# Redesigning an antibody against a CID domain-containing protein

The target is a CID domain-containing protein from Mesangiospermae.

Target sequence: MNKAKQVVETWDRQFHGSPREKRLAFLYLANDILQNSRRKGSEFVGEFWKVLPDALRDVIQNGDDFARNAALRLICIE

Starting antibody Fv, with heavy (H:) and light (L:) chains each numbered sequentially: VH: QVQLQESGPGLVKPSETLSLTCTVSGFSRSIFALHWVRQAPGKGLEWLGVILTPGVTLYNTPFTSRLTISVDTSKNQFSLKLSSVTAADTAVYYCARQKEEVIEHWGQGTLVTVSS VL: EIVLTQSPDFQSVTPKEKVTITCRASQSVSNYLHWYQQKPDQSPKLLIKHASELLSGIPSRFSGSGSGTDFTLTINSLEAEDAATYYCQQNYYLPWTFGQGTKLEIK

A model of the two together, with the target as the first chain:
Amino acid sequence: MNKAKQVVETWDRQFHGSPREKRLAFLYLANDILQNSRRKGSEFVGEFWKVLPDALRDVIQNGDDFARNAALRLICIE
Amino acid sequence: QVQLQESGPGLVKPSETLSLTCTVSGFSRSIFALHWVRQAPGKGLEWLGVILTPGVTLYNTPFTSRLTISVDTSKNQFSLKLSSVTAADTAVYYCARQKEEVIEHWGQGTLVTVSS
Amino acid sequence: EIVLTQSPDFQSVTPKEKVTITCRASQSVSNYLHWYQQKPDQSPKLLIKHASELLSGIPSRFSGSGSGTDFTLTINSLEAEDAATYYCQQNYYLPWTFGQGTKLEIK
């Protein structure tokens, strides 16, 4: 098991275990990890793809307009 | 290279539904944000709304009751439906793709005229 | 909703001159202010993101500055091809909004 998989699985558990007001911060953290790993060969992109769609839906559906817009701005995996 | 192309009828009768499709190359496996923006003749740009990967939409407030944005990833297409149109909806309609935080790639635009 | 007010609405300028266009936001948008160029019968083209980050391929005569509520687009040594309408756009708040535009014409 690679370290990216372990990090992302931990991220996902902590996201779901956190109060809704803290979940946007997890999206900022995922964005920081993805931006720092944008170099070729990063396994973080593949692992975050498994969890980010559901996390984005949660923040957008359950957050206020600030959280929704922040989520929209933050994460675009190419 | 990202390319977007709008298509649909150029003329729509008042009170009917304006329906447009945007064909987007190369988006089927990424998290995406796809926007619709319009521009009335001789006027400025107006953001209509966005559809995000997991199918979530956000609409500009005046349009929340009339606007539907949807996506068909199997066809690399997303679409706009605007119901109950009036002459005020006459505009060039652009589809656009967000790159990172900002709208960067635009289609060529298509003029839709609302007229009897 | 954030209103972006540009100045001037229109300016006729001589080639080689410096041009300054301003954008004022009705409340702070931090650095989430972007500039687009639109030539006649063309779609908008992103020039500057996040107030001051010039996109690749955009000539270095374009620059942006500001934060919060007051932003400036500067064109040093205007060229004929810069005749266009320029829009600022904010994405700090929903809905995303554009300024009313500034049309530049070459004398």
């Amino acid at each position: 098991m690679n370290k990216a998989k372990q990090v992302v699985e931990t991220w996902d558990r902590q996201f779901h275990g956190s109060p809704r007001e803290k979940r946007l911060a997890f999206l900022y953290l995922a964005n920081d990890i993805l931006q720092n790993s944008r170099r070729k060969g990063s396994e973080f992109v593949g692992e975050f793809w498994k969890v980010l769609p559901d996390a984005l839906r949660d923040v957008i559906q359950n957050g206020d307009d600030f959280a929704r817009n922040a989520a929209l701005r933050l994460i675009c995996i190419e | 290279q990202v390319q977007l192309q709008e298509s649909g009828p150029g003329l729509v009768k008042p009170s009917e539904t304006l329906s447009l499709t945007c064909t987007v190359s190369g988006f089927s496996r990424s998290i995406f944000a796809l926007h619709w923006v319009r521009q009335a003749p001789g006027k400025g740009l107006e953001w209509l709304g966005v559809i995000l990967t997991p199918g979530v939409t956000l609409y500009n407030t005046p349009f929340t009751s009339r606007l539907t944005i949807s996506v068909d990833t199997s066809k690399n297409q997303f679409s706009l439906k605007l119901s109950s149109v009036t002459a005020a909806d006459t505009a060039v309609y652009y589809c656009a793709r967000q790159k990172e935080e900002v709208i960067e790639h635009w289609g060529q635009g298509t003029l839709v005229t609302v007229s009897s | 909703e954030i209103v972006l007010t540009q100045s001037p609405d229109f300016q006729s300028v001589t080639p080689k001159e410096k041009v300054t266009i301003t954008c004022r936001a009705s409340q702070s948008v931090s650095n989430y202010l972007h500039w687009y160029q639109q030539k006649p019968d063309q779609s908008p083209k992103l020039l500057i993101k996040h107030a001051s980050e010039l996109l690749s391929g955009i000539p270095s005569r374009f620059s942006g500055s500001g934060s919060g509520t007051d932003f400036t687009l500067t064109i040093n040594s205007l060229e004929a091809e810069d005749a266009a309408t320029y829009y600022c756009q904010q994405n700090y708040y929903l809905p995303w909004t554009f300024g009313q535009g500034t049309k530049l014409e070459i004398k």

All structures and binding outcomes here are computed predictions, not measurements.

## Step 1: H:K99H

The H:K99H variant is predicted to associate with the target about as readily as the starting design, which remains the running best. Lysine and histidine at this CDR-H3 position both only graze target C76 and E78, which may be why the swap matters little. Elsewhere, H:E101 picks up target I77, while H:I31 and H:L58 lose some packing.

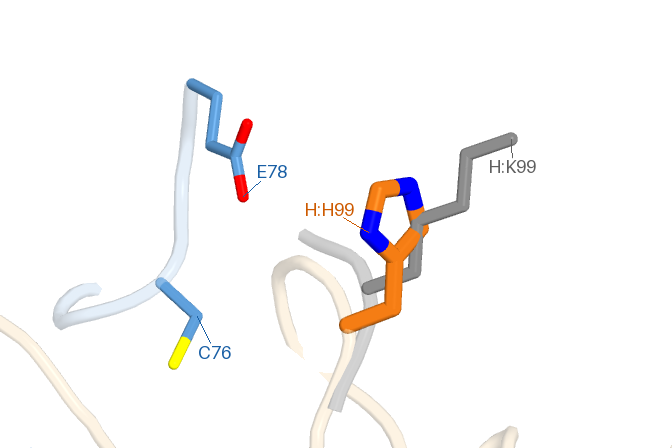
H:K99H beside target C76 and E78, with the old side chain gray, the new one orange and target residues blue. Throughout, dashed lines are the polar contacts of just the one model drawn; only those that persist from model to model count as bonds in the text.

## Step 2: H:L58I

According to the prediction, H:L58I makes the binder better at holding the target, and it joins the running best. In CDR-H2, the leucine rests against target R68. Isoleucine keeps that contact and also reaches target I60, while H:T53 gains packing against target W49. Branching closer to the backbone probably puts the same hydrophobic bulk where this surface can use it.

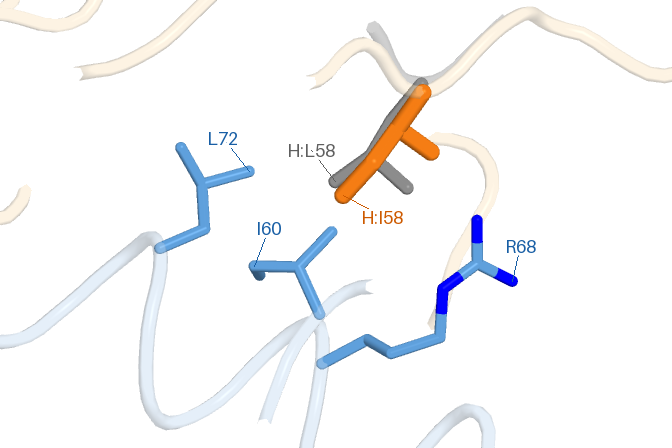
H:L58I with target I60, R68 and L72.

## Step 3: L:Y32F

Consider L:Y32F, which is expected to worsen binding and is set aside. This CDR-L1 replacement removes only a hydroxyl, and either ring lies against target R73. The contact that disappears is elsewhere, between H:I31 and target L52, so the local contacts do not explain the decline.

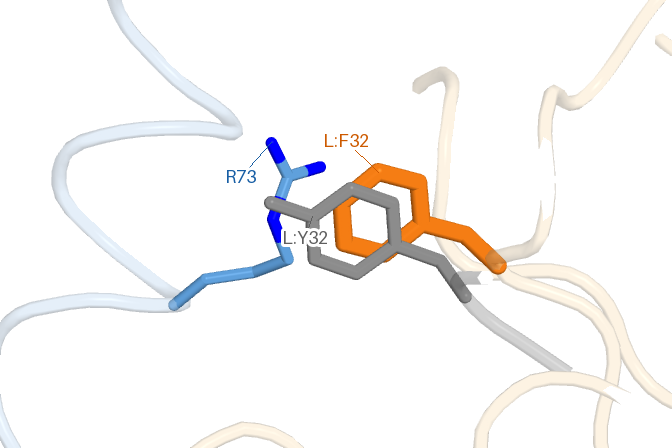
L:Y32F next to target R73.

## Step 4: H:V56P

In silico, the H:V56P variant's affinity declines relative to the running best, so valine stays. In CDR-H2, valine touches target R57 and I60, whereas proline keeps only I60. Nearby, H:T53 loses target W49 and P53, and H:P54 stops packing against target R57. Proline's constrained backbone may shift the whole loop tip.

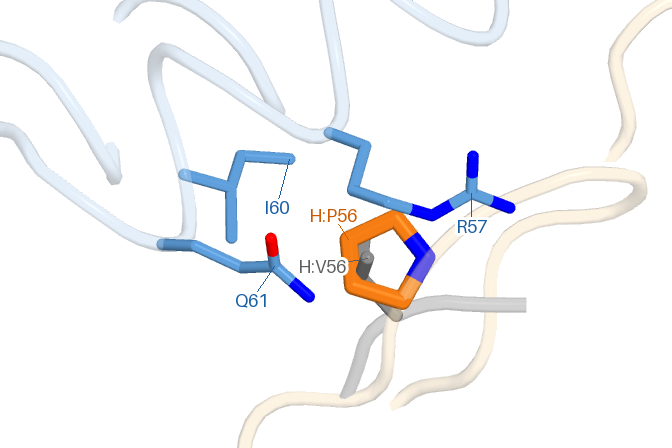
H:V56P with target R57, I60 and Q61.

## Step 5: H:E101Y

The H:E101Y variant is modelled as associating less readily than the running best and is dropped. The CDR-H3 glutamate lies against target R73. Tyrosine keeps that contact, adds target L74 and hydrogen-bonds to target N31, but CDR-H2 loses packing against target P53 and R57. Those losses, or the removal of a negative charge beside an arginine, may outweigh the gains.

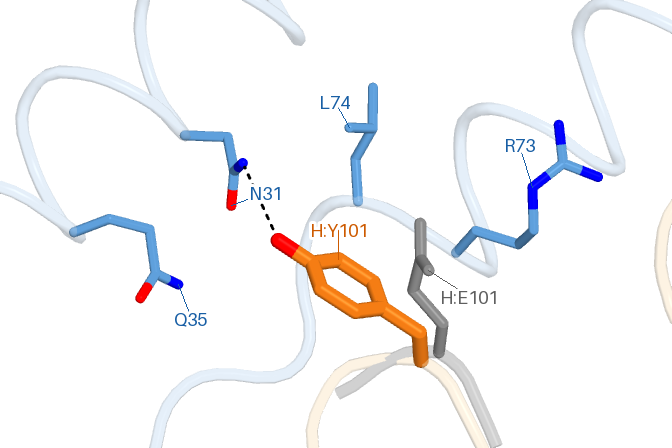
H:E101Y among target N31, Q35, R73 and L74.

## Step 6: H:S30L and H:A33L

Together, H:S30L and H:A33L are predicted to weaken the binder's hold, and neither is kept. Both sit in CDR-H1. H:S30 touches target E78, but its leucine successor meets target W49 instead. H:A33 only brushes target L72 and C76, while leucine there settles against C76. Meanwhile, H:P54 loses packing with target P53 and R57. Neither replacement is tried alone, so the cost cannot be pinned on either.

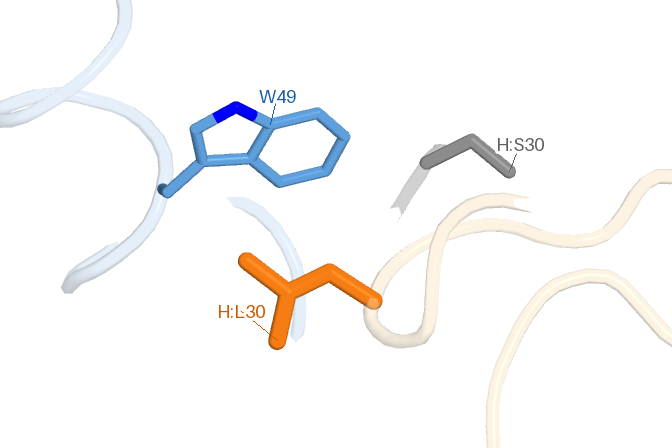
H:S30L near target W49, with the old binder laid onto the new pose.

## Step 7: H:R97N

Take H:R97N, which worsens computed binding and is not carried forward. The CDR-H3 arginine forms a salt bridge with target E78, while the shorter, neutral asparagine finds no lasting partner. H:S30 also loses E78, and H:T53 loses target W49 and P53, although H:L52 gains target I75. The broken charge pair is the likeliest cause.

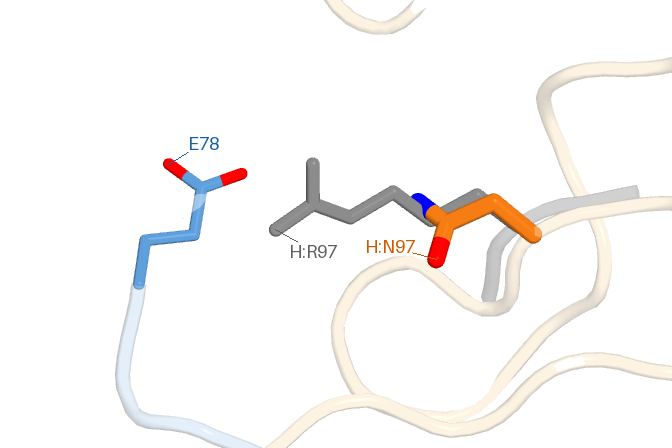
H:R97N with target E78.

## Step 8: H:Q98W and L:Y92A

With H:Q98W and L:Y92A, predicted affinity falls far below that of the running best, and both are discarded. In CDR-H3, H:Q98 hydrogen-bonds to the backbone of target L72 and touches target C76. In CDR-L3, the backbone of L:Y92 bonds to target N69. The variant cannot be placed reliably on the target, so its contacts are unknown. Tryptophan may be too bulky for glutamine's site, but either replacement could contribute.

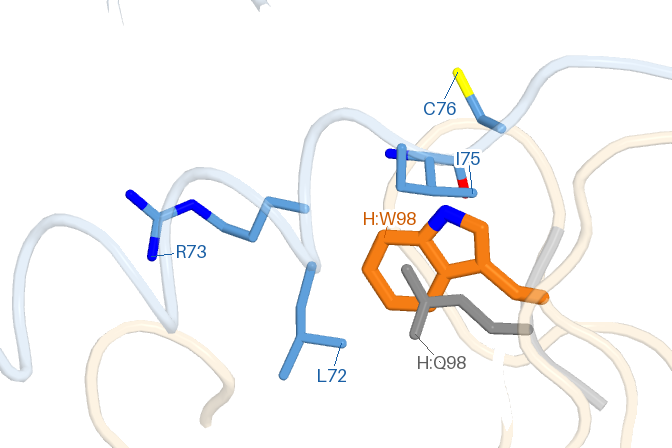
H:Q98W with target L72, R73, I75 and C76.

## Step 9: L:N91Y

The L:N91Y variant is expected to associate far less readily than the running best, so asparagine stays. This CDR-L3 residue hydrogen-bonds through its backbone to target N69 and R73, and also nestles against R73. No trustworthy bound structure emerges for tyrosine. A large ring might crowd a spot where the loop must approach closely.

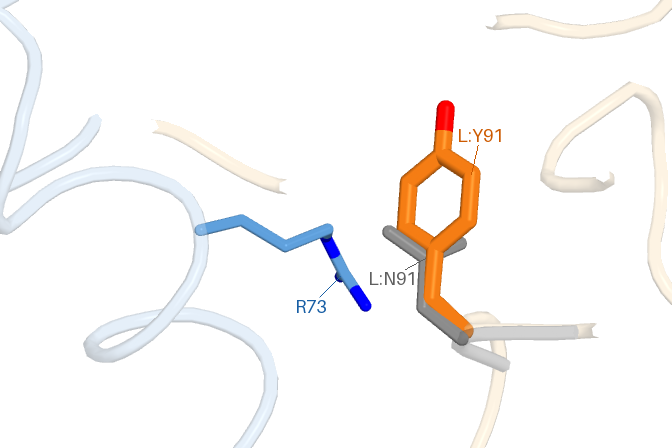
L:N91Y beside target R73.

## Step 10: L:N91D

According to the prediction, L:N91D makes the binder worse at holding the target, leaving the running best unchanged. Aspartate is about the size of asparagine, and its charge might seem to suit target R73. The pose is again uncertain, however, so the fate of the bonds to target N69 and R73 is unknown. Taken with tyrosine, this suggests a preference for a side chain both compact and neutral.

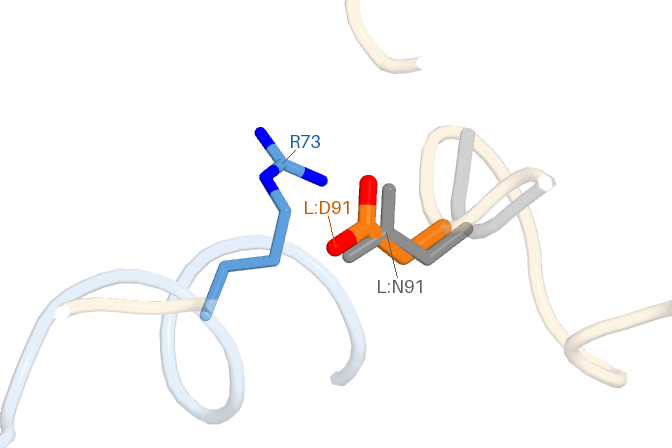
L:N91D beside target R73.

## Step 11: L:Y92V

Consider L:Y92V, which is predicted to worsen binding and is left behind. Valine preserves tyrosine's backbone hydrogen bond to target N69, and the only packing lost is between H:T53 and target W49. The contacts offer little explanation, though a nonpolar, beta-branched residue may suit this loop poorly.

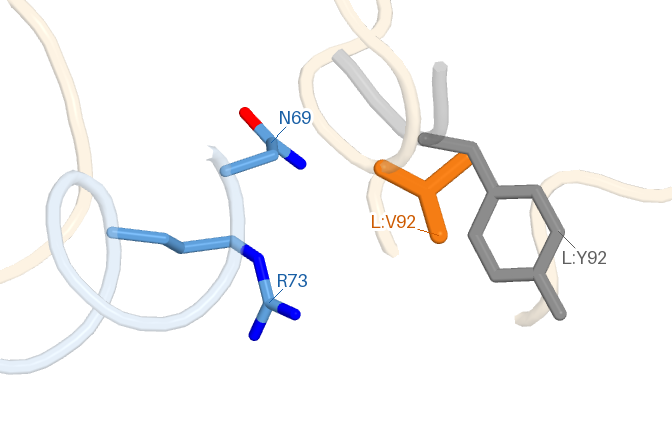
L:Y92V with target N69 and R73.

## Step 12: L:L94T

In silico, the L:L94T variant has lower affinity than the running best, so leucine stays. In CDR-L3, it lies against target D65 and N69. Threonine adds backbone and side-chain hydrogen bonds to N69 but gives up D65. Elsewhere, H:I31 loses packing with target L52 and I77, and H:R29 takes over target E78 from H:S30. The new bonds apparently do not repay the lost packing.

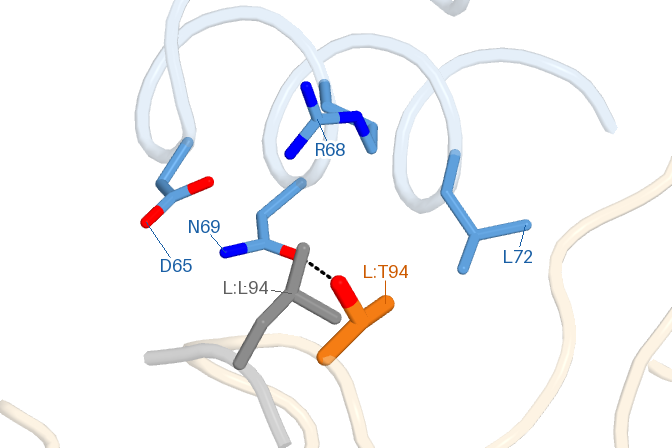
L:L94T among target D65, R68, N69 and L72.

## Step 13: L:Y92N

The L:Y92N variant is predicted to associate more readily than the running best and takes its place. Asparagine makes the same backbone hydrogen bond to target N69 as tyrosine and valine, so contacts do not account for the gain. Perhaps a small polar side chain supports the loop's shape, or tolerates solvent, better than either.

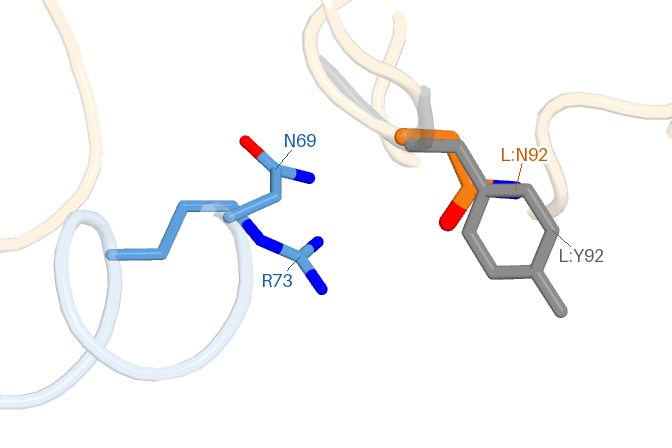
L:Y92N with target N69 and R73.

## Step 14: H:L52Y

By the calculation, H:L52Y makes the binder far worse at holding the target, and it is rejected. The CDR-H2 leucine sits against hydrophobic target I60 and L72. Tyrosine keeps L72, trades I60 for target I75 and hydrogen-bonds to the backbone of target A71 and L72. H:I31 also loses target L56. The long, rigid side chain probably fits this patch poorly, even with partners for its hydroxyl.

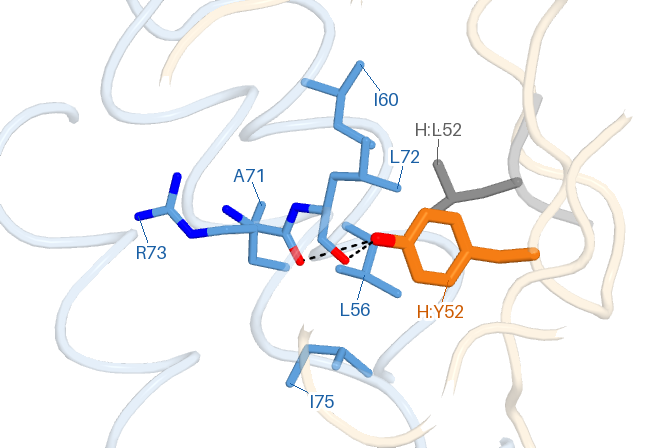
H:L52Y among target L56, I60, A71, L72 and I75.

## Step 15: L:L94N

Take L:L94N, which is expected to worsen binding greatly and is not kept. In the running best, leucine spans target D65, R68 and N69. With asparagine, the complex is too uncertain to read. Since threonine also fares worse here, leucine's nonpolar surface seems to matter despite its polar neighbors, whose side chains still offer carbon to pack against.

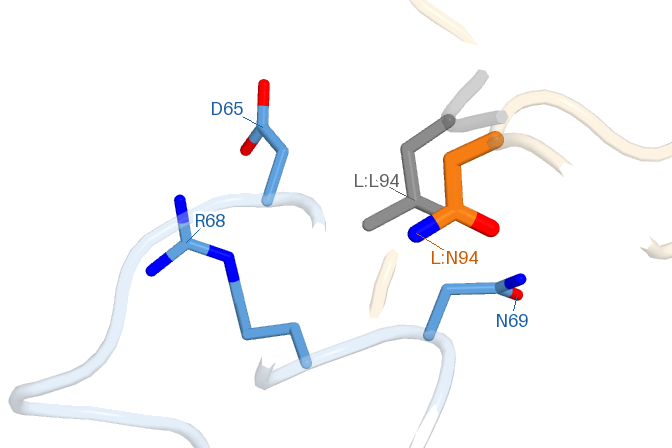
L:L94N with target D65, R68 and N69.

## Step 16: H:S28G and H:T57S

With H:S28G and H:T57S, computed affinity improves over the running best, and both are carried forward. At H:28 in CDR-H1, neither serine nor glycine makes a stable target contact. At H:57 in CDR-H2, threonine grazes target R68, while serine grazes target I60 as well. Such faint contacts explain little. Smaller residues may let the loops settle more comfortably, but neither replacement can be credited alone.

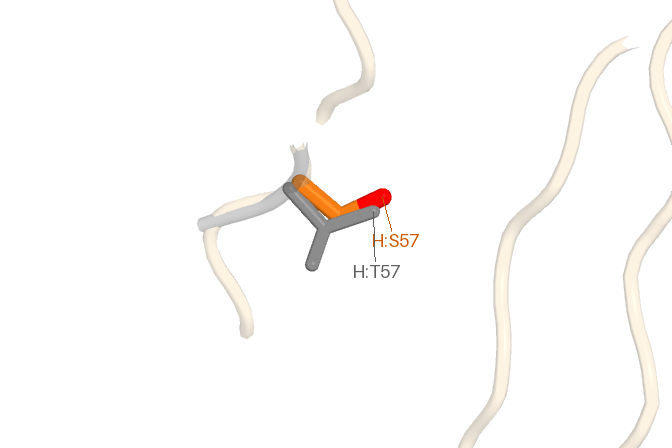
H:T57S, with no target residue close enough to be drawn.

## The resulting design

The overall best carries H:S28G, H:T57S, H:L58I and L:Y92N. It is predicted to bind far better than the starting design, with moderate confidence in the modelled interface.

Final sequence: VH: QVQLQESGPGLVKPSETLSLTCTVSGFGRSIFALHWVRQAPGKGLEWLGVILTPGVSIYNTPFTSRLTISVDTSKNQFSLKLSSVTAADTAVYYCARQKEEVIEHWGQGTLVTVSS VL: EIVLTQSPDFQSVTPKEKVTITCRASQSVSNYLHWYQQKPDQSPKLLIKHASELLSGIPSRFSGSGSGTDFTLTINSLEAEDAATYYCQQNNYLPWTFGQGTKLEIK

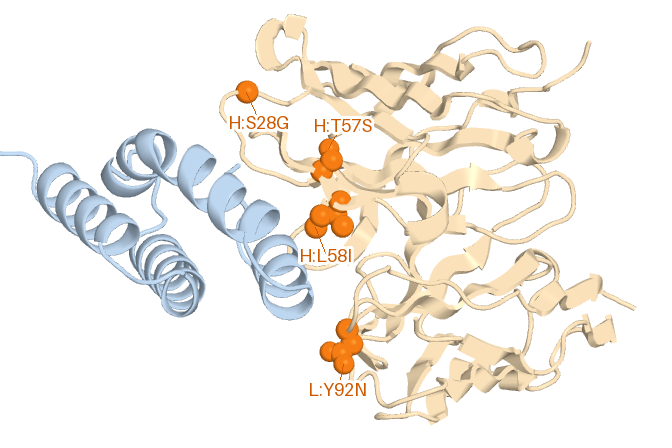
The whole final complex, with the target pale blue, the binder pale orange and side chains that differ from the start as orange spheres.

## What this target wants from a binder

The predictions favor aliphatic side chains against the target's hydrophobic patch of L56, I60 and L72. H:V50, H:L52, H:V56 and H:I58 cover it, with isoleucine preferred to leucine at H:58. H:I31 extends the packing to target W49, P53 and I77 and pairs its backbone with that of I77.

Around that patch, they favor keeping the polar partners: positive H:R97 for target E78, negative H:E101 beside target R73, and H:Q98 for the backbone of target L72.

The light chain holds target N69 and R73, with the aromatic L:W96 touching both. The favored choices are tyrosine over phenylalanine at L:32, compact, neutral asparagines at L:91 and L:92, and nonpolar leucine at L:94. On the heavy chain's fringe, small H:G28 and H:S57 are favored as a pair.

The predictions argue against tyrosine at H:52, H:101 or L:91, proline at H:56, aspartate at L:91, valine at L:92 and small polar residues at L:94. They also caution against trading existing packing for new hydrogen bonds, which lowers predicted binding at H:52, H:101 and L:94 alike.